A tryptophan in a loop is the most distinctive residue of this site on the target, a GTP-binding protein. Around it lie short strands, further loops and a helical glutamate, offering a mix of hydrophobic and polar surface to a 79-residue minibinder. Every structure and binding effect described here is computed, and none has been measured.

Target sequence: MKKEKPDNVVFSEEKGYNASLLPYATSVGAPVIKTDDVVAWKIRGIHNVNKEFENKFNELKQQYQKLMLEYEWNEMVYNAKFSFEPVIGEIYHLYTGHDGINFLSLISPQEWNKEHIATFKLNSDKKWLILNEKDDSFS

Starting binder sequence: SNSEEALQDFLDALRQVIDYIFMLMKKYRLSKKQQEALKRAVEIVAKVALDKYGDSDDVKELLGILKRHFEEYLERVNQ

Predicted complex (target, then binder):
């Protein structure tokens, strides 16, 4: 018996003491079974990583879409006709004018029959916040 | 038609005046002297609009909205 030494050292082969578990030519049987298990373990790992990345990407995509929608609403309000200085915290309504040009008014959509686009509240940063409960807010 | 355009231009101007009056009432608590001055301005706006386009249902509607909001404001600030 020539020194198993390599074996308890190469016990390296039993305990995977480093990143390299080198198969021997004299190893029989067991590596095949463990190789199949490692392949399955890697497949599950890749799947889990891919799922996590997909979830994070979808979260970022939704945040971007929300930001762009807010930008588009604010651009629409600031391009609309109004000749008054809006008051922070007050509610304003955006309408389509007969000439196709949008206008902002304090008159609510229930008080007249104009083509209502949306209702907004001005915040302290001069950002227009769309009111999400306009269907419910009124009663 | 040109007469429809003239009416719509008037309605746009009337709406802008009404919105300006509403902003004043939202932004300020007017004194009684200022309330009387605003009342006279509202009456002048109504008279001009009725004299020029009193047959228009749209003009009557806007003036009704103006009057209702002004009366509600007077009730609120004089409590």
């Amino acid at each position: 018996m020539k020194k198993e030494k390599p074996d308890n050292v190469v016990f390296s082969e039993e305990k995977g003491y480093n990143a390299s578990l080198l198969p021997y030519a004299t190893s029989v049987g067991a590596p095949v079974i463990k190789t199949d298990d490692v392949v399955a373990w890697k497949i599950r790992g890749i799947h889990n990583v891919n799922k996590e990345f997909e979830n994070k990407f979808n979260e970022l995509k939704q945040q971007y879409q929300k930001l762009m929608l807010e930008y588009e609403w604010n651009e629409m309000v600031y391009n609309a006709k109004f000749s008054f200085e809006p008051v922070i915290g007050e509610i304003y309504h955006l309408y389509t004018g007969h000439d196709g040009i949008n206008f902002l008014s304090l008159i609510s959509p229930q008080e007249w029959n104009k083509e209502h686009i949306a209702t907004f509240k001005l915040n302290s940063d001069k950002k227009w916040l769309i009111l999400n409960e306009k269907d419910d807010s009124f009663s | 038609s040109n007469s429809e355009e003239a009416l719509q231009d008037f309605l746009d101007a009337l709406r802008q005046v009404i919105d300006y009056i509403f902003m004043l009432m939202k932004k300020y608590r007017l004194s009684k002297k200022q309330q009387e001055a605003l009342k006279r301005a509202v009456e002048i706006v109504a008279k001009v609009a009725l004299d020029k386009y009193g047959d228009s249902d749209d003009v009557k509607e806007l003036l009704g909205i103006l009057k209702r909001h002004f009366e509600e404001y007077l009730e609120r600030v004089n409590q």

The binder meets the site with helix 1 and helix 3. The tryptophan is the target's W112. All residues named below with numbers above 80 belong to the target, and the rest belong to the binder. Each step edits the working design, the best so far, and is compared with it.

## Step 1

Q: What does I18V+D19N do in helix 1?

A: The pair is predicted to weaken binding. V18, like the isoleucine, only grazes I107. N19 keeps the aspartate's hydrogen bonds to S105 and the L106 backbone but stops packing against L106. Q16 gains contact with F82 and S83, while M23 loses F84. Aspartate's charge may make it a better hydrogen-bond acceptor here, though the edits cannot be separated. Neither is kept.

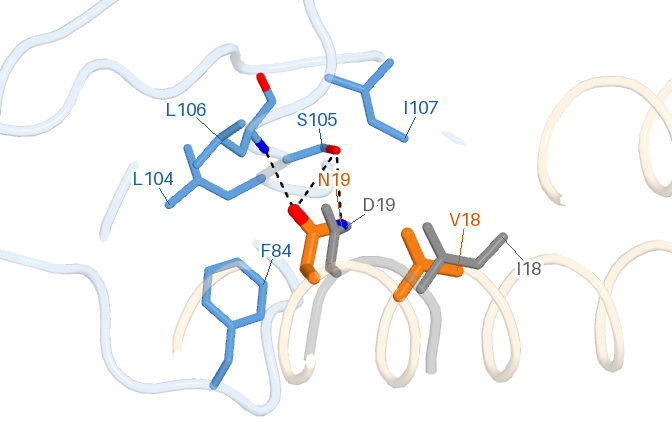
I18V+D19N near target F84, S105, L106 and I107, with old side chains gray, new ones orange and target residues blue. The close-ups each come from a single predicted structure, whose polar contacts are dashed; a bond that most other predictions lack is treated as absent in the text.

## Step 2

Q: How does R15N+I65Y fare?

A: Predicted binding is greatly reduced, and the pair is dropped. R15 lies against F103 and W112, and I65, in helix 3, against I107 and E111. The variant has no reliable modelled position on the target, so its contacts cannot be read. Lost arginine reach or added tyrosine bulk could be responsible.

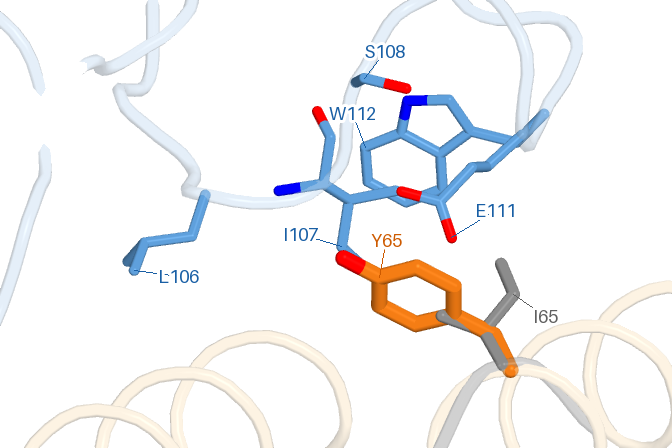
I65Y, laid onto the earlier design's pose, near target I107, E111 and W112.

## Step 3

Q: What follows from I18L+F22H?

A: The modelled interaction gets much weaker. Position 18 trades a faint touch on I107 for one on L106. H22 meets L106 as the phenylalanine does, but K26 loses its contact there. A polar ring may suit this hydrophobic spot poorly, although I18L could also contribute. Both edits are discarded.

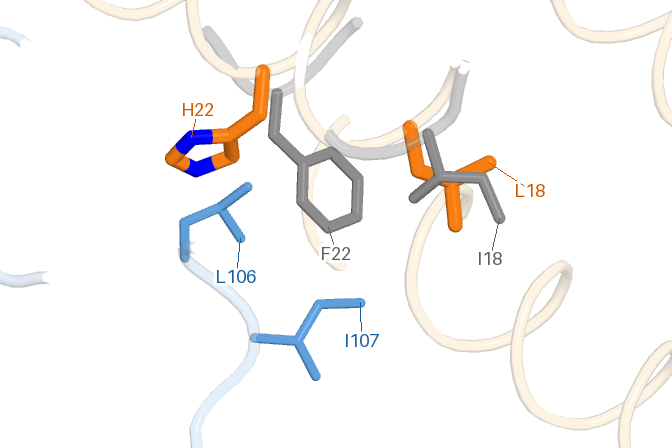
I18L+F22H beside target L106 and I107.

## Step 4

Q: What is the effect of F22L?

A: It is predicted to strengthen binding. Leucine keeps the contact with L106, while K26 now rests against E90 and I65 against W112. A smaller side chain that is still hydrophobic may let both helices settle more closely. F22L enters the working design.

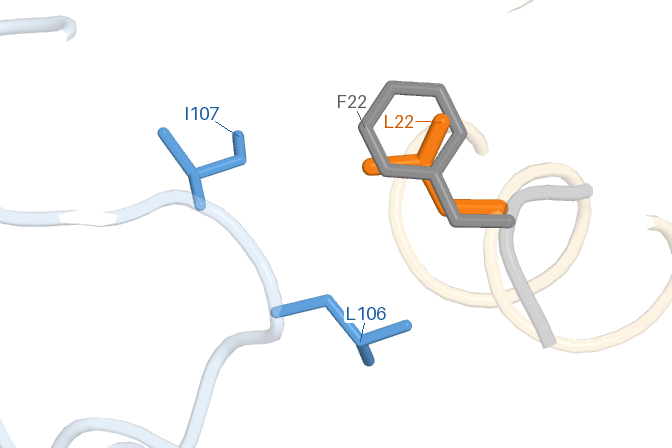
F22L beside target L106 and I107.

## Step 5

Q: What happens with Y20E in helix 1?

A: Predicted binding is reduced. The tyrosine only brushes S83, whereas glutamate hydrogen-bonds to it, so the contacts do not explain the loss. An added hydrogen bond is no guarantee of a better design, and Y20 stays.

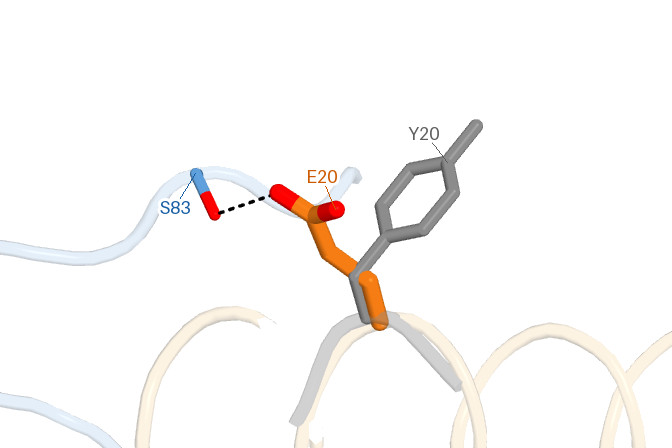
Y20E next to target S83.

## Step 6

Q: What comes of M23Q+L62A?

A: The modelled interaction gets weaker. In helix 1, Q23 keeps methionine's contacts with F84, Y92 and L106 and adds hydrogen bonds to Y92 and the E85 backbone. In helix 3, alanine loses leucine's hold on W112. That loss plausibly outweighs the new bonds, but neither edit is tested alone. Neither is retained.

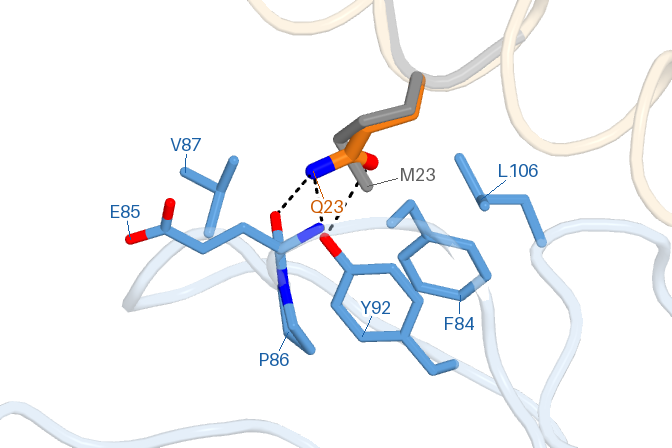
M23Q among target F84, E85, Y92 and L106.

## Step 7

Q: How does M23N+E61Q compare?

A: Predicted binding is improved. N23 stays against F84 and L106 and exchanges packing against Y92 for hydrogen bonds to Y92 and the E85 backbone. Q61, in helix 3, remains on W112 and adds a hydrogen bond to the E111 backbone, while I65 loses its W112 contact. Amides can both donate and accept hydrogen bonds, and Q61 also removes a negative charge near E111. The credit belongs to the pair, which joins F22L in the working design.

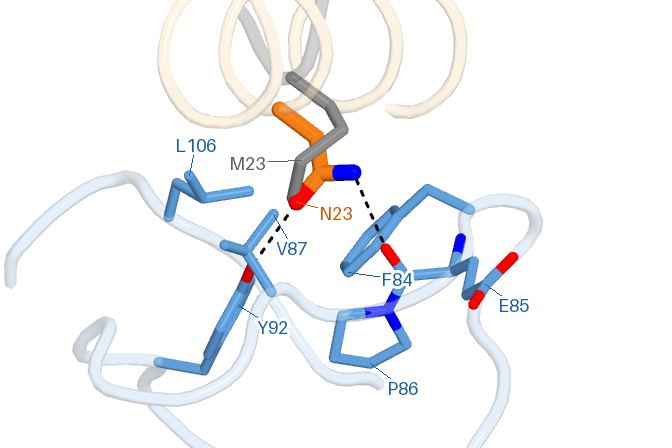
M23N among target F84, E85, Y92 and L106.

## Step 8

Q: What does D12Q+N23T do in helix 1?

A: It is predicted to weaken binding sharply. Position 12 makes only glancing contact before and after. T23 loses asparagine's hydrogen bonds and merely skims the surrounding residues. D19 and K26 also come away from packing with L106, and K27 from V87. Short, branched threonine probably cannot reach the polar partners, though D12Q may share the blame. The pair is dropped.

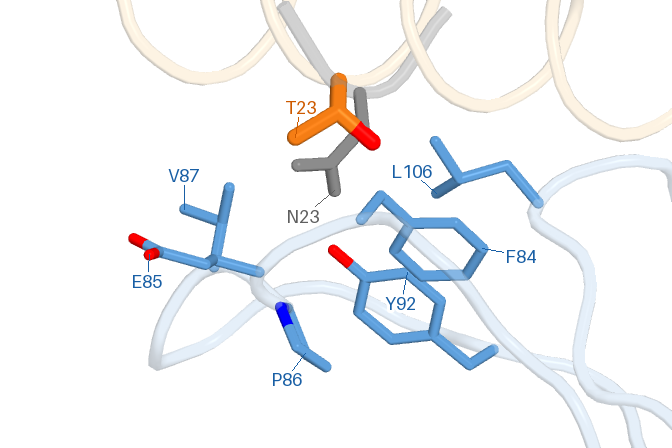
N23T near target F84, E85, V87 and L106.

## Step 9

Q: What is the result of V17T+N23M?

A: Predicted binding is reduced. Position 17 has no lasting target contact in either form. M23 lies against F84, Y92 and L106 but lacks the hydrogen bonds to Y92 and the E85 backbone. This suggests those bonds matter, although V17T could affect the binder's own fold. V17 and N23 remain.

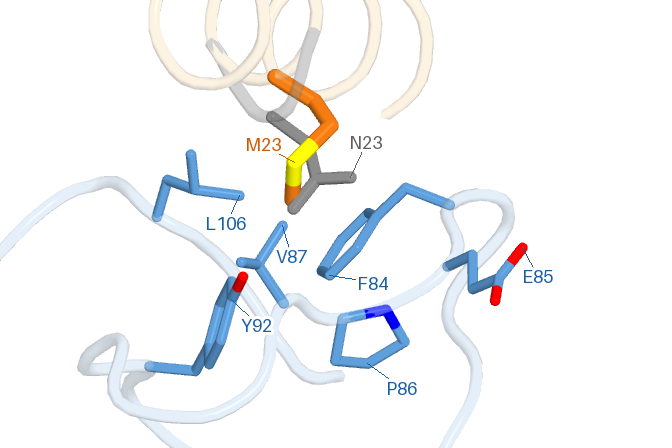
N23M among target F84, E85, Y92 and L106.

## Step 10

Q: How does N23K fare?

A: The modelled interaction gets far weaker. Lysine touches V87 and gives up asparagine's hydrogen bonds along with its contacts to F84 and L106. A long, charged side chain seems ill suited to a niche that pairs hydrophobic walls with uncharged polar groups. N23 stays.

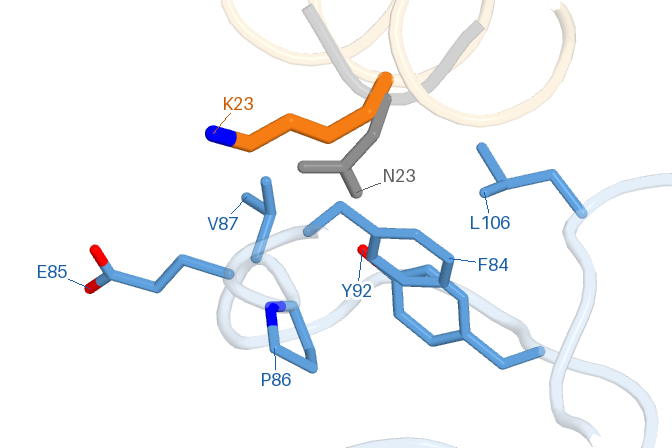
N23K near target F84, V87, Y92 and L106.

## Step 11

Q: What does L62K do in helix 3?

A: Predicted binding falls steeply. Leucine rests against W112, but with lysine the binder finds no dependable placement. The likely cost is putting a charge where hydrophobic surface covers the tryptophan, though there are no contacts to confirm this. The edit is discarded.

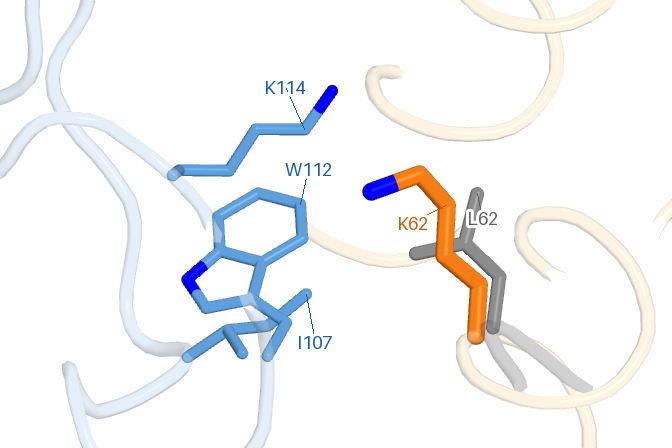
L62K, laid onto the earlier design's pose, near target I107, W112 and K114.

## Step 12

Q: What is the effect of R68W in helix 3?

A: Predicted binding is essentially unchanged. Arginine forms a salt bridge with E111, which tryptophan hardly reaches. The bridge seems to contribute little, perhaps because water competes for both charges. With no clear gain, the working design keeps R68.

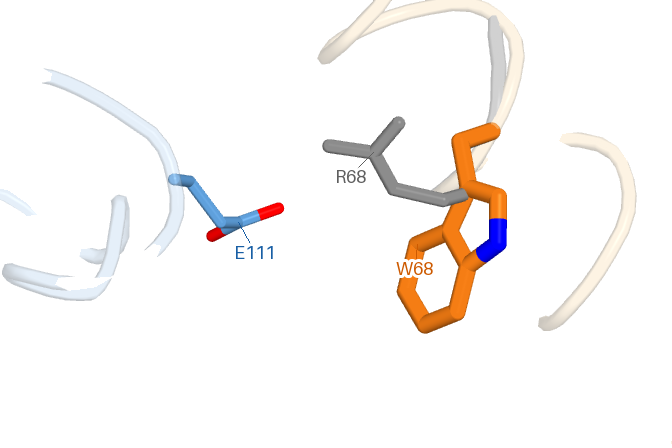
R68W beside target E111.

## Step 13

Q: What follows from D19E+K27Y in helix 1?

A: The pair is predicted to weaken binding. E19 still hydrogen-bonds to S105 but loses the bond to the L106 backbone, perhaps because it is too long. Y27 spreads over V87, E90 and Y92, giving up lysine's salt bridge with E85, and K26 loses its bridge to E90. New packing apparently fails to repay these polar losses, whichever edit matters more. Neither is kept.

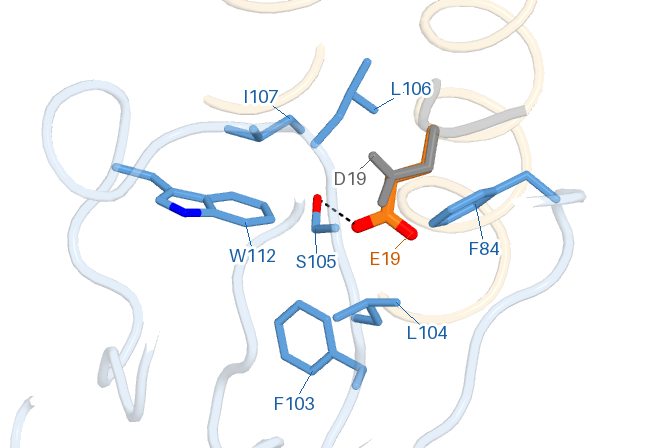
D19E near target F84, S105 and L106.

## Step 14

Q: What does I65Y do on its own?

A: Predicted binding is greatly reduced. Tyrosine keeps isoleucine's contacts with I107 and E111 and adds a hydrogen bond to the L106 backbone, but H69 loses its hydrogen bond and packing with E111. The large ring probably pushes helix 3 out of place. This edit could account for the result in step 2, leaving the effect of R15N unknown. I65 stays.

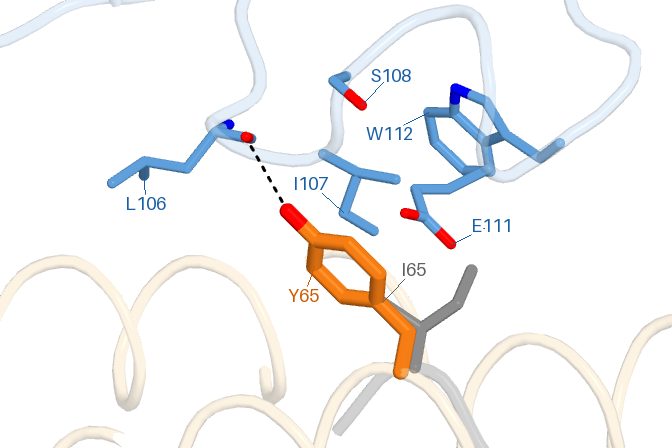
I65Y among target L106, I107 and E111.

## Step 15

Q: How does R15H+D19W fare?

A: The modelled interaction gets much weaker. R15 covers F103 and W112, and D19 hydrogen-bonds to S105 and the L106 backbone, but the variant yields no trustworthy pose. Tryptophan is probably too bulky for the aspartate's place and lacks its acceptor oxygens, while histidine has less reach than arginine. Either could be the cause, and both are dropped.

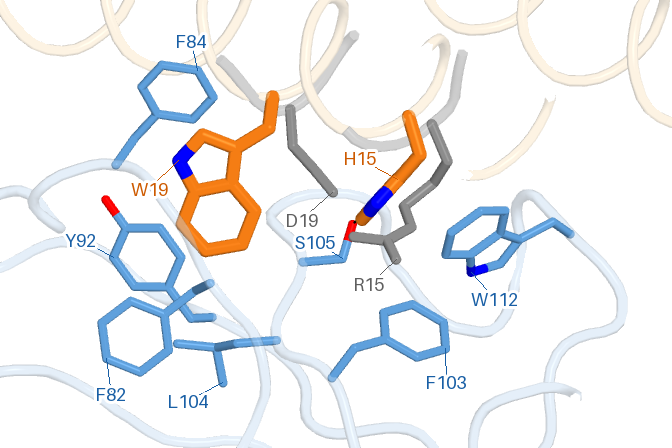
R15H+D19W near target F84, F103, S105 and W112.

## Step 16

Q: What happens with K26R in helix 1?

A: Predicted binding stays about the same. Arginine preserves lysine's contacts with E90 and L106, including the salt bridge to E90. Its extra hydrogen bond to the I91 backbone brings no clear benefit. Either long, positive side chain appears to serve, and K26 is retained.

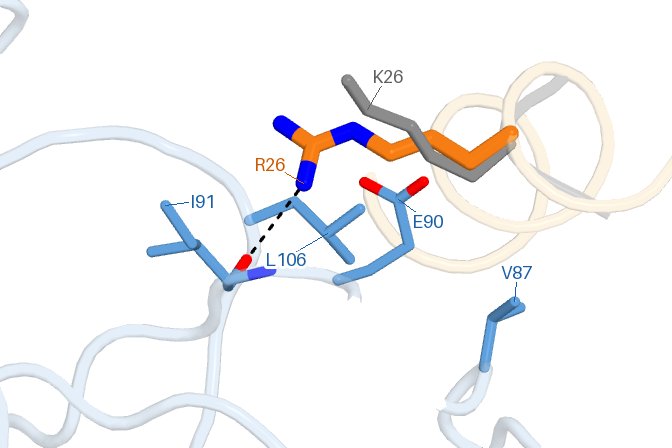
K26R beside target E90, I91 and L106.

## Step 17

Q: What is the effect of L62V?

A: The modelled interaction is little changed. Valine sits against W112 just as leucine does. Taken with the alanine and lysine variants, this suggests position 62 needs a hydrophobic side chain large enough to reach the ring, with some freedom in shape. L62 remains.

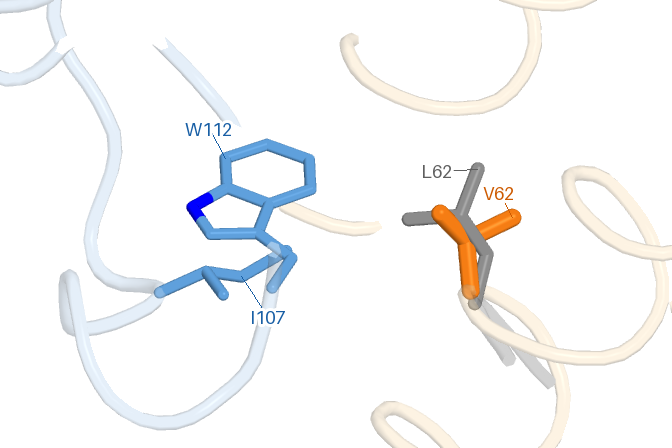
L62V beside target I107 and W112.

## Step 18

Q: What comes of Y20H+K26M?

A: Predicted binding is reduced. H20 makes fuller contact with F84 than the tyrosine does. M26 still touches E90 but loses the salt bridge and the L106 contact. Removing the charge is a plausible cause, yet Y20E shows that position 20 can matter too. The pair is set aside.

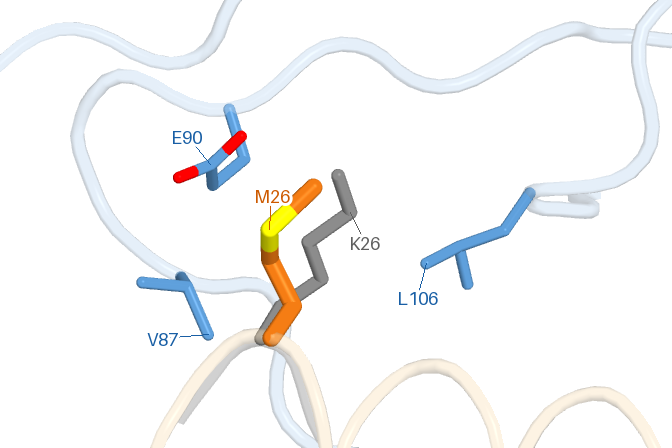
K26M near target V87, E90 and L106.

## Step 19

Q: What does Q8N do near the start of helix 1?

A: It leaves predicted binding about unchanged. The shorter amide still meets H98, and D12 gains a salt bridge with K81 to no clear effect. This edge of the interface seems to accept either length. Q8 stays.

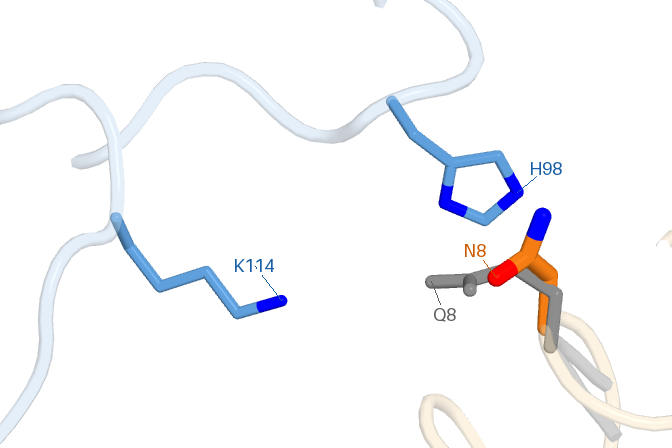
Q8N near target H98 and K114.

## The overall best design

The best design carries F22L+M23N+E61Q, from steps 4 and 7. Its predicted binding is far stronger than that of the starting design, and its interface is modelled with confidence.

Final binder sequence: SNSEEALQDFLDALRQVIDYILNLMKKYRLSKKQQEALKRAVEIVAKVALDKYGDSDDVKQLLGILKRHFEEYLERVNQ

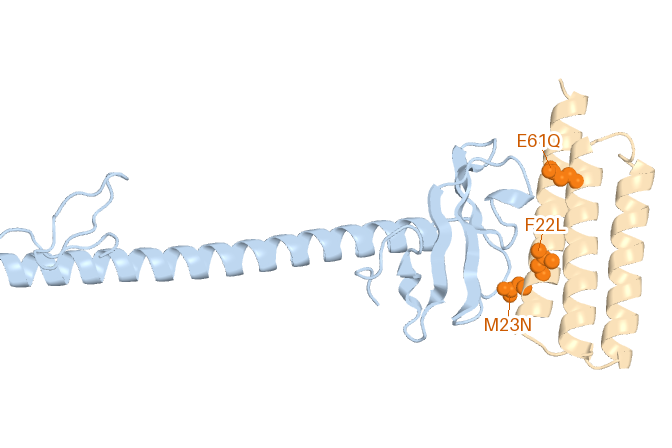
The whole final complex, with the target pale blue, the binder pale orange and side chains that differ from the start shown as orange spheres.

## What this target wants

On binder helix 1, the predictions favor a compact aspartate at 19, bonded to the target's S105 and L106 backbone, and leucine at 22 against L106. At 23 they favor asparagine, which fits beside F84 while bonding to Y92 and the E85 backbone. Position 26 suits lysine or arginine facing E90. R15 over F103 and W112, K27 beside E85, and Y20 are worth retaining, though of these only Y20 is tested alone.

On helix 3, they favor leucine or valine at 62 against W112, and isoleucine at 65, which leaves H69 free to bond with E111. Glutamine at 61 adds a backbone hydrogen bond and is favored together with N23. Positions 8 and 68 tolerate the replacements tried.

The predictions argue against lysine at 23 or 62, tyrosine at 65 and glutamate at 20. Less certainly, since these edits come in pairs, they disfavor replacing D19, histidine at 22, threonine or methionine at 23, methionine at 26 and alanine at 62. Throughout, they favor side chains that fit without disturbing their neighbors over those that simply add a contact.